Designing a minibinder against FlgD

The target is the basal-body rod modification protein FlgD, from Rhodobacterales: MISPDAIANVSNSAYPRGTGTGSDERSDTLSADFETFLKMLTTQARYQDPLKPIDSTEYAAQLAQFSMVEQQLRTNDTLDALVSQMAVANLAALGGWVGMEARSASPVRFDGSPITLFPDPPQLAEEAFLVVRDAQDREVQRVAIPTTGEPVQWAGVDENGEPLPRGTYRFTVESHRGGEVIASDPAETFGRVVEAQIDGGDVYLLLDNGQTVSSHSITALRAPG

The starting binder has 63 residues: MPGLKVRMYRDEDGVLQVNIDYSKLSEEFKRRVMRAVEEIRRRHRRVFLRIKDGDAIYEEYFE

This is the structural model for those sequences.
């Protein structure tokens, strides 16, 4: 798949020191800032000092700075340079994602083995239910779960203990207060990334739970554990 | 990035397979891709790199 986000026109200056300096300088600055961010993230993961924990406020400020610079860029060539640098950085990061666990919303393939789900009911919820729908979007189960937000196991068995059919299922957490539904959100799952792909500028991850997901659909990424 | 195709996965022996087709990229962007490949080489052990450029195929194994 070919990504439009991965634009190869960054180097309209074939000899980088003798061409459109302003555009190249901004592109080089944005690329350097993004590479610095990735290096800081990688270095902090490898050389964590327990006496100097990672400051998430500093990361948020750096992300805001990237967003502000992107808003300031209004020419196609500068935006193309930024997109190209981000695509190259994504390529370098992809190798690190293989073998990690990625969290995303359903659907999930059921193969007869229990599925661990990560509900997040609102704090105001008095009751919560795991609502399970099959591939035809029919509700096949509704099971009471704790409102505490701890992981739950779904065994995939009916009332008689017999396995539900193998296939793709969707999981929703329906939260109630005062007898009324106050939230209905997907229950997320972790899957191990077995393959990463770039095609057409899009990044896709193939998970060991049978799903192929866009990187944009991932809500968490963690070391296998 | 039009023309770039990549697949990465660990095979049964634990080798990181990195397959890149950059046949349709400019020479300048191919150099940028190769810089990213060098970062992959620095971060990982046991990498098999395969790069396609039209009919040409380059392969290298990094311990």
């Amino acid at each position: 798949m070919i990504s439009p986000d991965a634009i190869a026109n960054v180097s309209n200056s074939a000899y980088p020191r003798g061409t459109g300096t302003g555009s190249d300088e901004r592109s080089d600055t944005l690329s350097a800032d993004f590479e610095t961010f990735l290096k800081m993230l990688t270095t902090q993961a490898r050389y964590q000092d327990p006496l100097k924990p990672i400051d998430s406020t500093e990361y948020a400020a750096q992300l805001a700075q990237f967003s502000m610079v992107e808003q300031q860029l209004r020419t196609n060539d500068t935006l193309d340079a930024l997109v190209s640098q981000m695509a190259v950085a994504n390529l370098a990061a992809l190798g690190g994602w293989v073998g990690m666990e990625a969290r995303s919303a359903s659907p999930v393939r059921f193969d007869g083995s229990p599925i661990t789900l990560f509900p997040d009911p609102p704090q105001l919820a008095e009751e919560a239910f795991l609502v399970v729908r099959d591939a035809q979007d029919r509700e096949v189960q509704r099971v009471a779960i704790p409102t505490t937000g701890e992981p739950v196991q779904w065994a995939g068995v009916d009332e008689n203990g017999e396995p539900l059919p193998r296939g793709t299922y969707r999981f929703t957490v329906e939260s109630h207060r005062g007898g009324e539904v106050i939230a209905s959100d997907p229950a997320e799952t972790f899957g191990r990334v077995v393959e990463a792909q770039i095609d057409g500028g899009d990044v896709y991850l193939l998970l060991d739970n049978g799903q192929t997901v866009s990187s944009h659909s991932i809500t968490a990424l963690r070391a296998p554990g | 990035m039009p023309g770039l195709k990549v697949r990465m996965y660990r095979d049964e022996d634990g080798v990181l397979q990195v397959n890149i087709d950059y046949s349709k990229l400019s020479e300048e962007f191919k150099r940028r891709v190769m810089r990213a490949v060098e970062e992959i080489r620095r971060r990982h052990r046991r990498v098999f790199l395969r790069i396609k450029d039209g009919d040409a195929i380059y392969e290298e194994y990094f311990e």

The site on FlgD combines a helical stretch, including Leu91 and Ala92, with a strand from Val194 to Asp199. The binder's first strand pairs with that strand through backbone hydrogen bonds, while its helix rests against the helical stretch. All structures and outcomes here are computed predictions, plausible but untested by experiment.

Each mutant is made from the working design, the best binder so far. Substitutions are always in the binder, and residues numbered above 63 always belong to FlgD.

What happens with Lys5Gly and Glu39Ala, which remove a strand side chain touching Asp199 and a helix side chain touching Ala92? Predicted affinity decreases. The binder can no longer be placed reliably. Flexible glycine may loosen the pairing strand, though either substitution could be responsible.

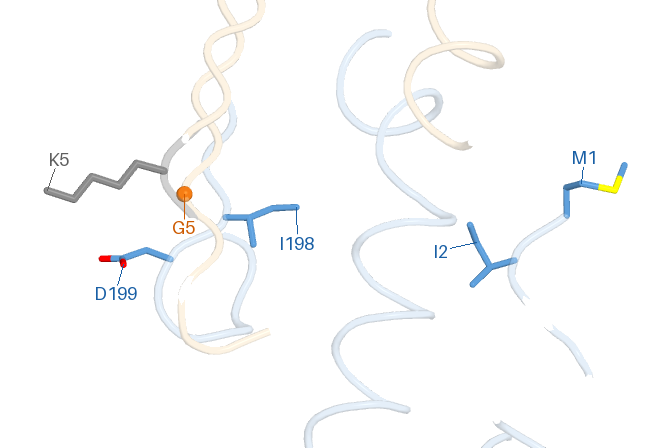
Lys5Gly is shown near target Ile198 and Asp199, with the old side chain gray, the new one orange and target residues blue. Each close-up shows one of several predicted models, with close polar atoms joined by dashes; some don't hold up in repeat predictions, and the text doesn't count them.

How about Glu28Lys and Arg43Tyr in the helix, where Glu28 has no lasting contact and Arg43 grazes Ala92 and Ala93? The pair is expected to hurt. Lys28 stays clear of FlgD, Tyr43 only brushes Ala92, and the binder shifts. Ala36 and His44 gain contacts, but Glu39 leaves Ala92, which may outweigh them.

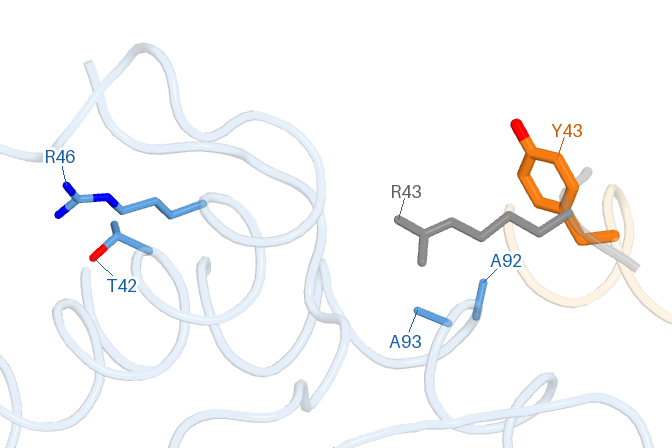
Arg43Tyr is shown with target Ala92 and Ala93.

Does Glu12Asp matter, in a loop position with no stable hold on FlgD? Predicted affinity is essentially unchanged. The binder moves, but Asp12 keeps the charge and likewise finds no partner.

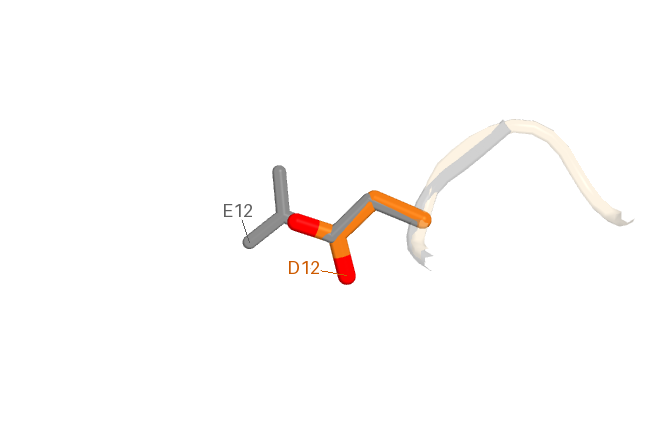
Glu12Asp is shown with no target residue close enough to draw.

Suppose Glu28Met accompanies Ala36Ser, which adds a hydroxyl where the helix meets Leu91? The mutant is expected to bind about as well. Met28 remains unengaged, while Ser36 nestles against Val88 and Leu91 and hydrogen-bonds to their backbone. Those bonds may merely repay the cost of taking the hydroxyl out of water.

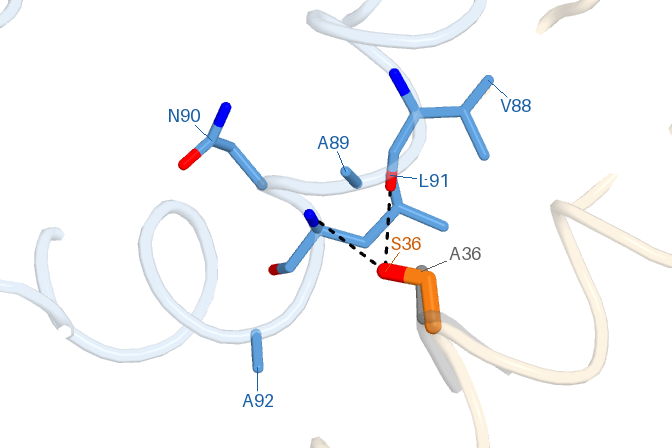
Ala36Ser is shown with target Val88, Leu91 and Ala92.

What of Met1Leu and Pro2Ala, where Met1 skims Gly200 and Gly201 and Pro2 has no regular partner? Predicted affinity holds level. Leu1 reaches Val83 and Ala2 brushes Gly200, while Ile40 loses Ala92, perhaps an even trade.

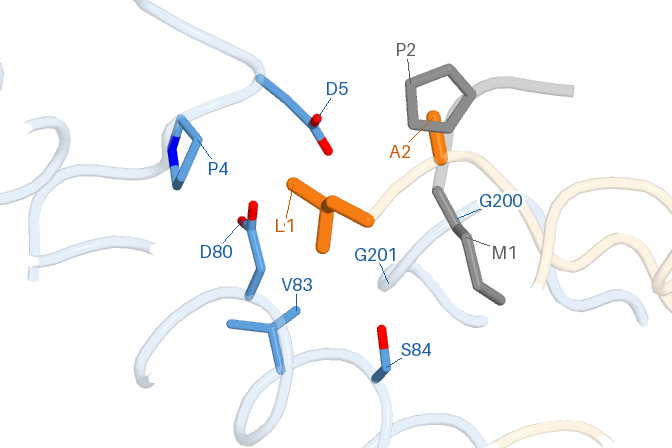
Met1Leu and Pro2Ala are shown with target Val83, Gly200 and Gly201.

Can Pro2Ser and Glu28Asp, both at positions without persistent contacts, make a difference? They are expected neither to help nor to hurt. Ser2 just reaches Asp80 and Asp28 engages nothing, so both seem peripheral.

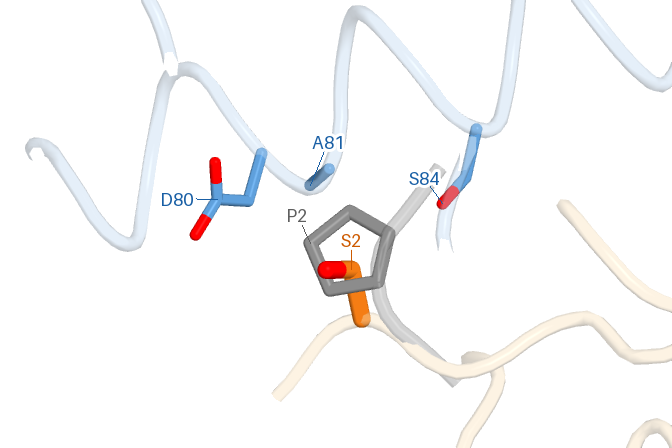
Pro2Ser is shown with target Asp80, Ala81 and Ser84.

What follows from Leu16Gln and Glu39Gln, given that Leu16 in the second strand rests on Val98, and Glu39 on Ala92? This mutant is expected to be a weaker binder. Both contacts dwindle to a light touch. Polar glutamine probably suits valine poorly, but losing the charge at position 39 may also count.

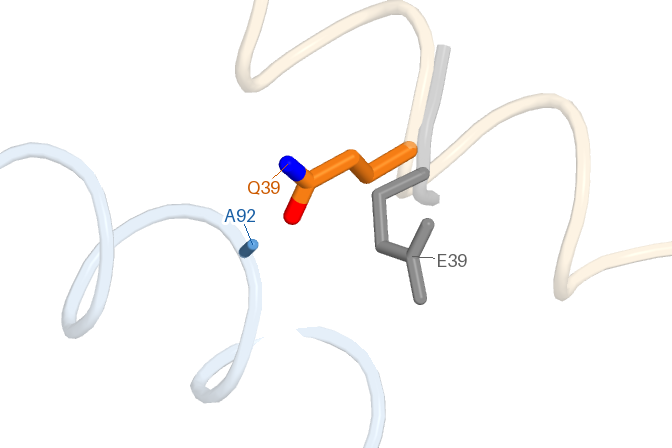
Glu39Gln is shown with target Ala92.

And Met1Leu alone, replacing the methionine that skims Gly200 and Gly201? No real change in affinity is predicted. Leu1 now settles on Ser84 rather than Val83, suggesting that this end of the chain has no fixed berth.

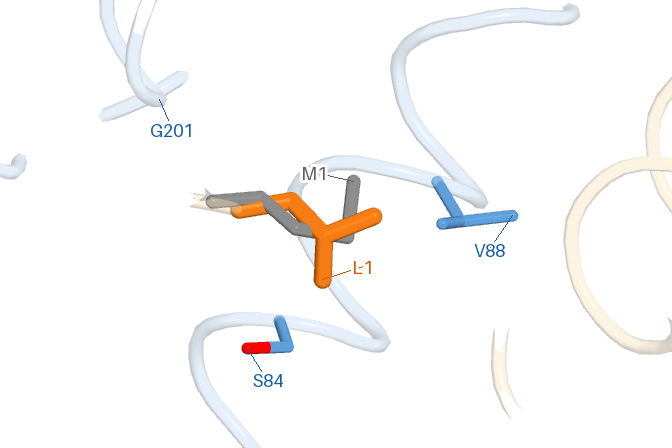
Met1Leu is shown with target Ser84, Val88 and Gly201.

How do Val18Ile and Phe29Gln fare, when Val18 in the second strand lacks a consistent contact and Phe29 in the helix leans on Ser84? Predicted affinity stays about the same. Ile18 remains off the interface and Gln29 hardly reaches Ser84, so the ring appears dispensable.

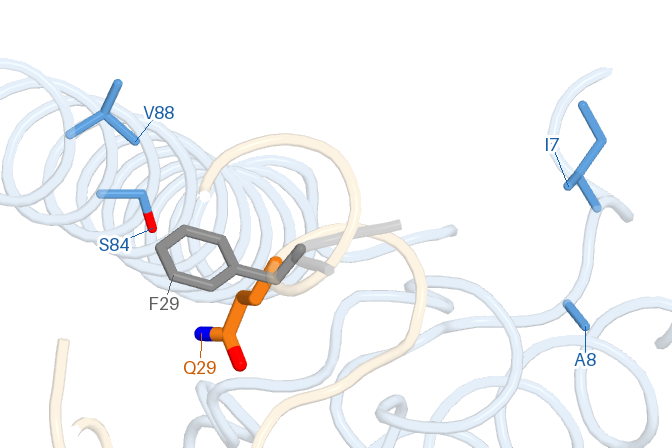
Phe29Gln is shown with target Ser84 and Val88.

What does Val6Ala do to a strand residue that touches Leu91 and Ile198 and shares a backbone hydrogen bond with the latter? Predicted affinity increases, and this mutant becomes the working design. Ala6 gives up the side-chain contacts but keeps the bond. As the binder resettles, Leu4 gains Ala87 and Ile20 gains Leu91, so the smaller side chain probably lets the surrounding surfaces fit more closely.

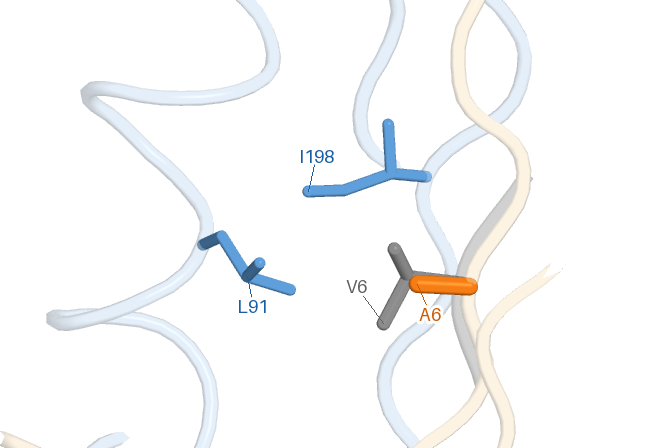
Val6Ala is shown with target Leu91 and Ile198.

Leu4 now contacts Ala87, Leu91 and Ile198 and bonds to Gly200 backbone to backbone, while Phe29 meets Ser84 and Gln85. What comes of Leu4Gln with Phe29Asn? They are expected to reduce affinity sharply, and no dependable binding arrangement emerges. Since a polar residue was tolerated at position 29 earlier, losing the hydrophobic Leu4 is the likelier cause, although it is not tested alone.

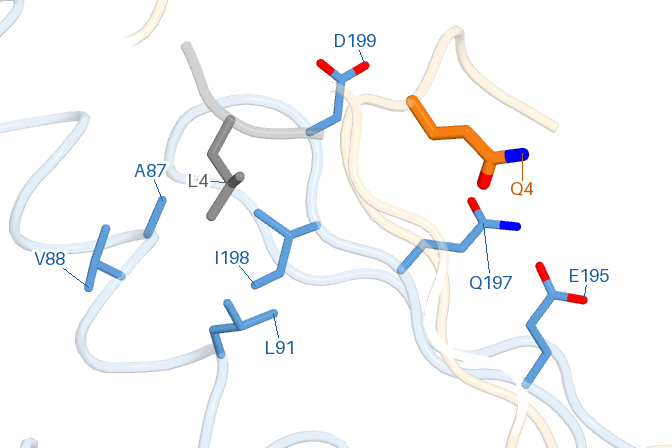
Leu4Gln is overlaid on the working design's pose, with target Ala87, Leu91 and Ile198.

What if Arg32Trp and Arg43Phe put rings on the helix, where Arg32 lightly touches Gln85 and Val88, and Arg43 grazes Ala92? Predicted affinity decreases. Trp32 lies against Gln85 and Val88, but Phe43 finds no partner, and Leu4 loses Ala87 as Met1 gains it. The contacts do not clearly explain the decline.

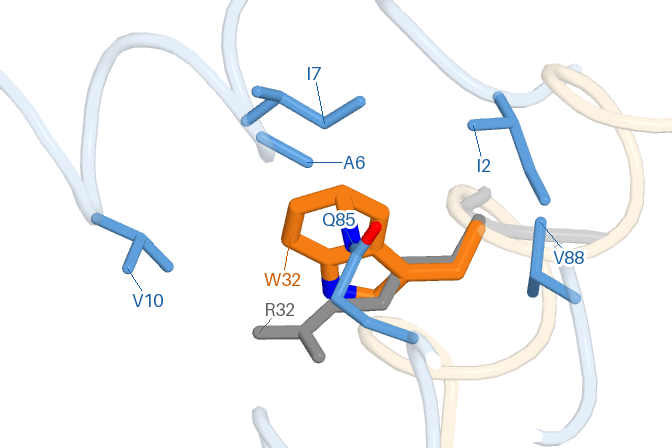
Arg32Trp is shown with target Gln85 and Val88.

How does FlgD receive two acids, Lys5Asp at the contact with Asp199 and Ala36Glu at the contact with Leu91? A weaker binder is expected. Asp5 bonds to the Gly200 backbone but brings its negative charge close to Asp199. Glu36 lodges among Val88, Ala89 and Leu91 and bonds to the Ala92 backbone, while Ile20 loses Leu91 and Phe29 loses Ser84. Repulsion and a charge on a nonpolar surface are both plausible costs.

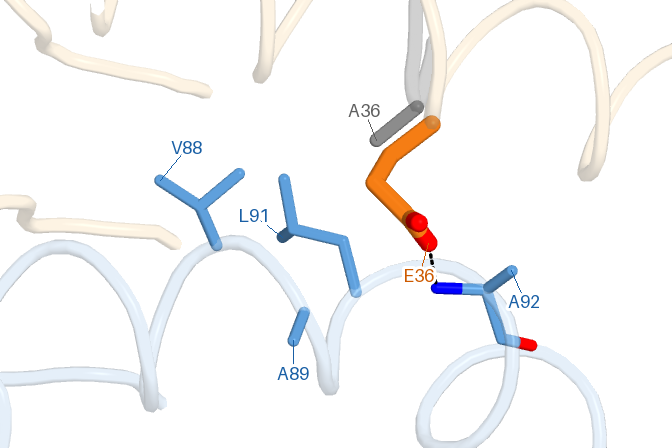
Ala36Glu is shown with target Val88, Ala89, Leu91 and Ala92.

Does Arg43Asn, shortening the residue that grazes Ala92, change anything? Expected affinity is much as before. Asn43 lets that contact go, which suggests that the setbacks with tyrosine and phenylalanine here came from the rings or their companion substitutions, rather than from losing arginine.

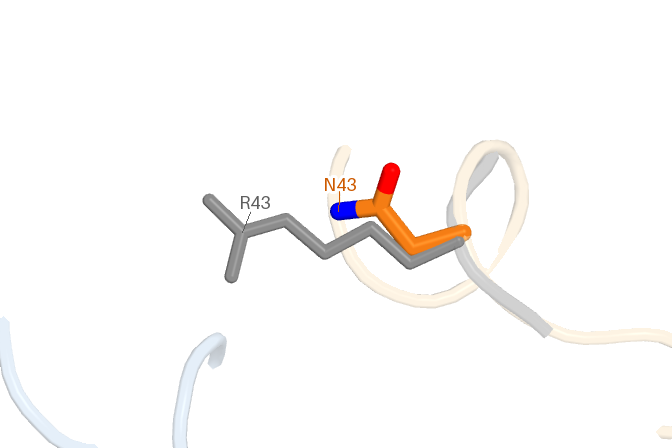
Arg43Asn is shown with no target residue near enough to draw.

What about Leu16Trp and Arg32Leu, now that Leu16 has no lasting contact and Arg32 only brushes Gln85 and Val88? The pair is expected to enhance affinity, and both join the working design. Trp16 covers Gly95 and Val98, and Leu32 rests on Val88. Met8 trades Leu91 for Gly95, and Leu4 leaves Ala87. Broader nonpolar coverage probably explains the gain, though neither substitution can be credited separately.

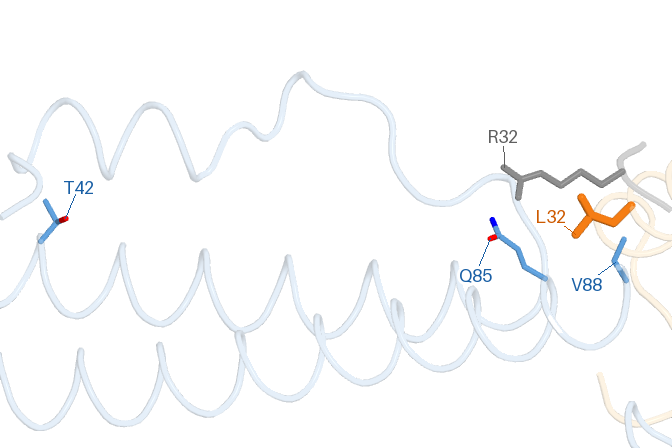
Arg32Leu is shown with target Gln85 and Val88.

The best design overall carries Val6Ala, Leu16Trp and Arg32Leu, and is expected to be a much stronger binder than the start: MPGLKARMYRDEDGVWQVNIDYSKLSEEFKRLVMRAVEEIRRRHRRVFLRIKDGDAIYEEYFE

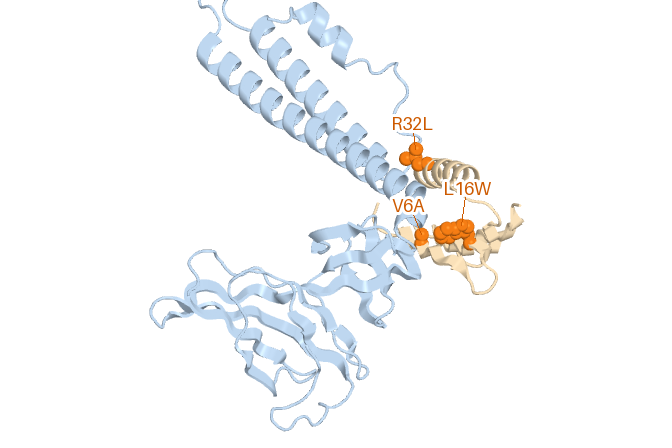
The final complex is shown with the target pale blue, the binder pale orange and the substituted side chains as orange spheres.

So what does FlgD want from a binder? The predictions favor a strand whose positions 4, 6 and 8 make backbone hydrogen bonds to Gly200, Ile198 and Ala196. Along it, hydrophobic Leu4 meets Ile198, alanine is preferred to valine at position 6, Arg7 forms a salt bridge with Glu195, and Met8 covers Leu94 and Gly95.

They also favor a broad nonpolar face, with Ile20, Val33, Ala36 and Ile40 around Leu91, extended jointly by tryptophan at 16 toward Val98 and leucine at 32 toward Val88. Positions 1, 2, 12 and 18 appear tolerant of the modest changes tried. Judging only from paired substitutions, the predictions argue against polar residues at 4 and 16, glycine or an acid at 5, an acid at 36, replacing Glu39, and aromatic rings at 43.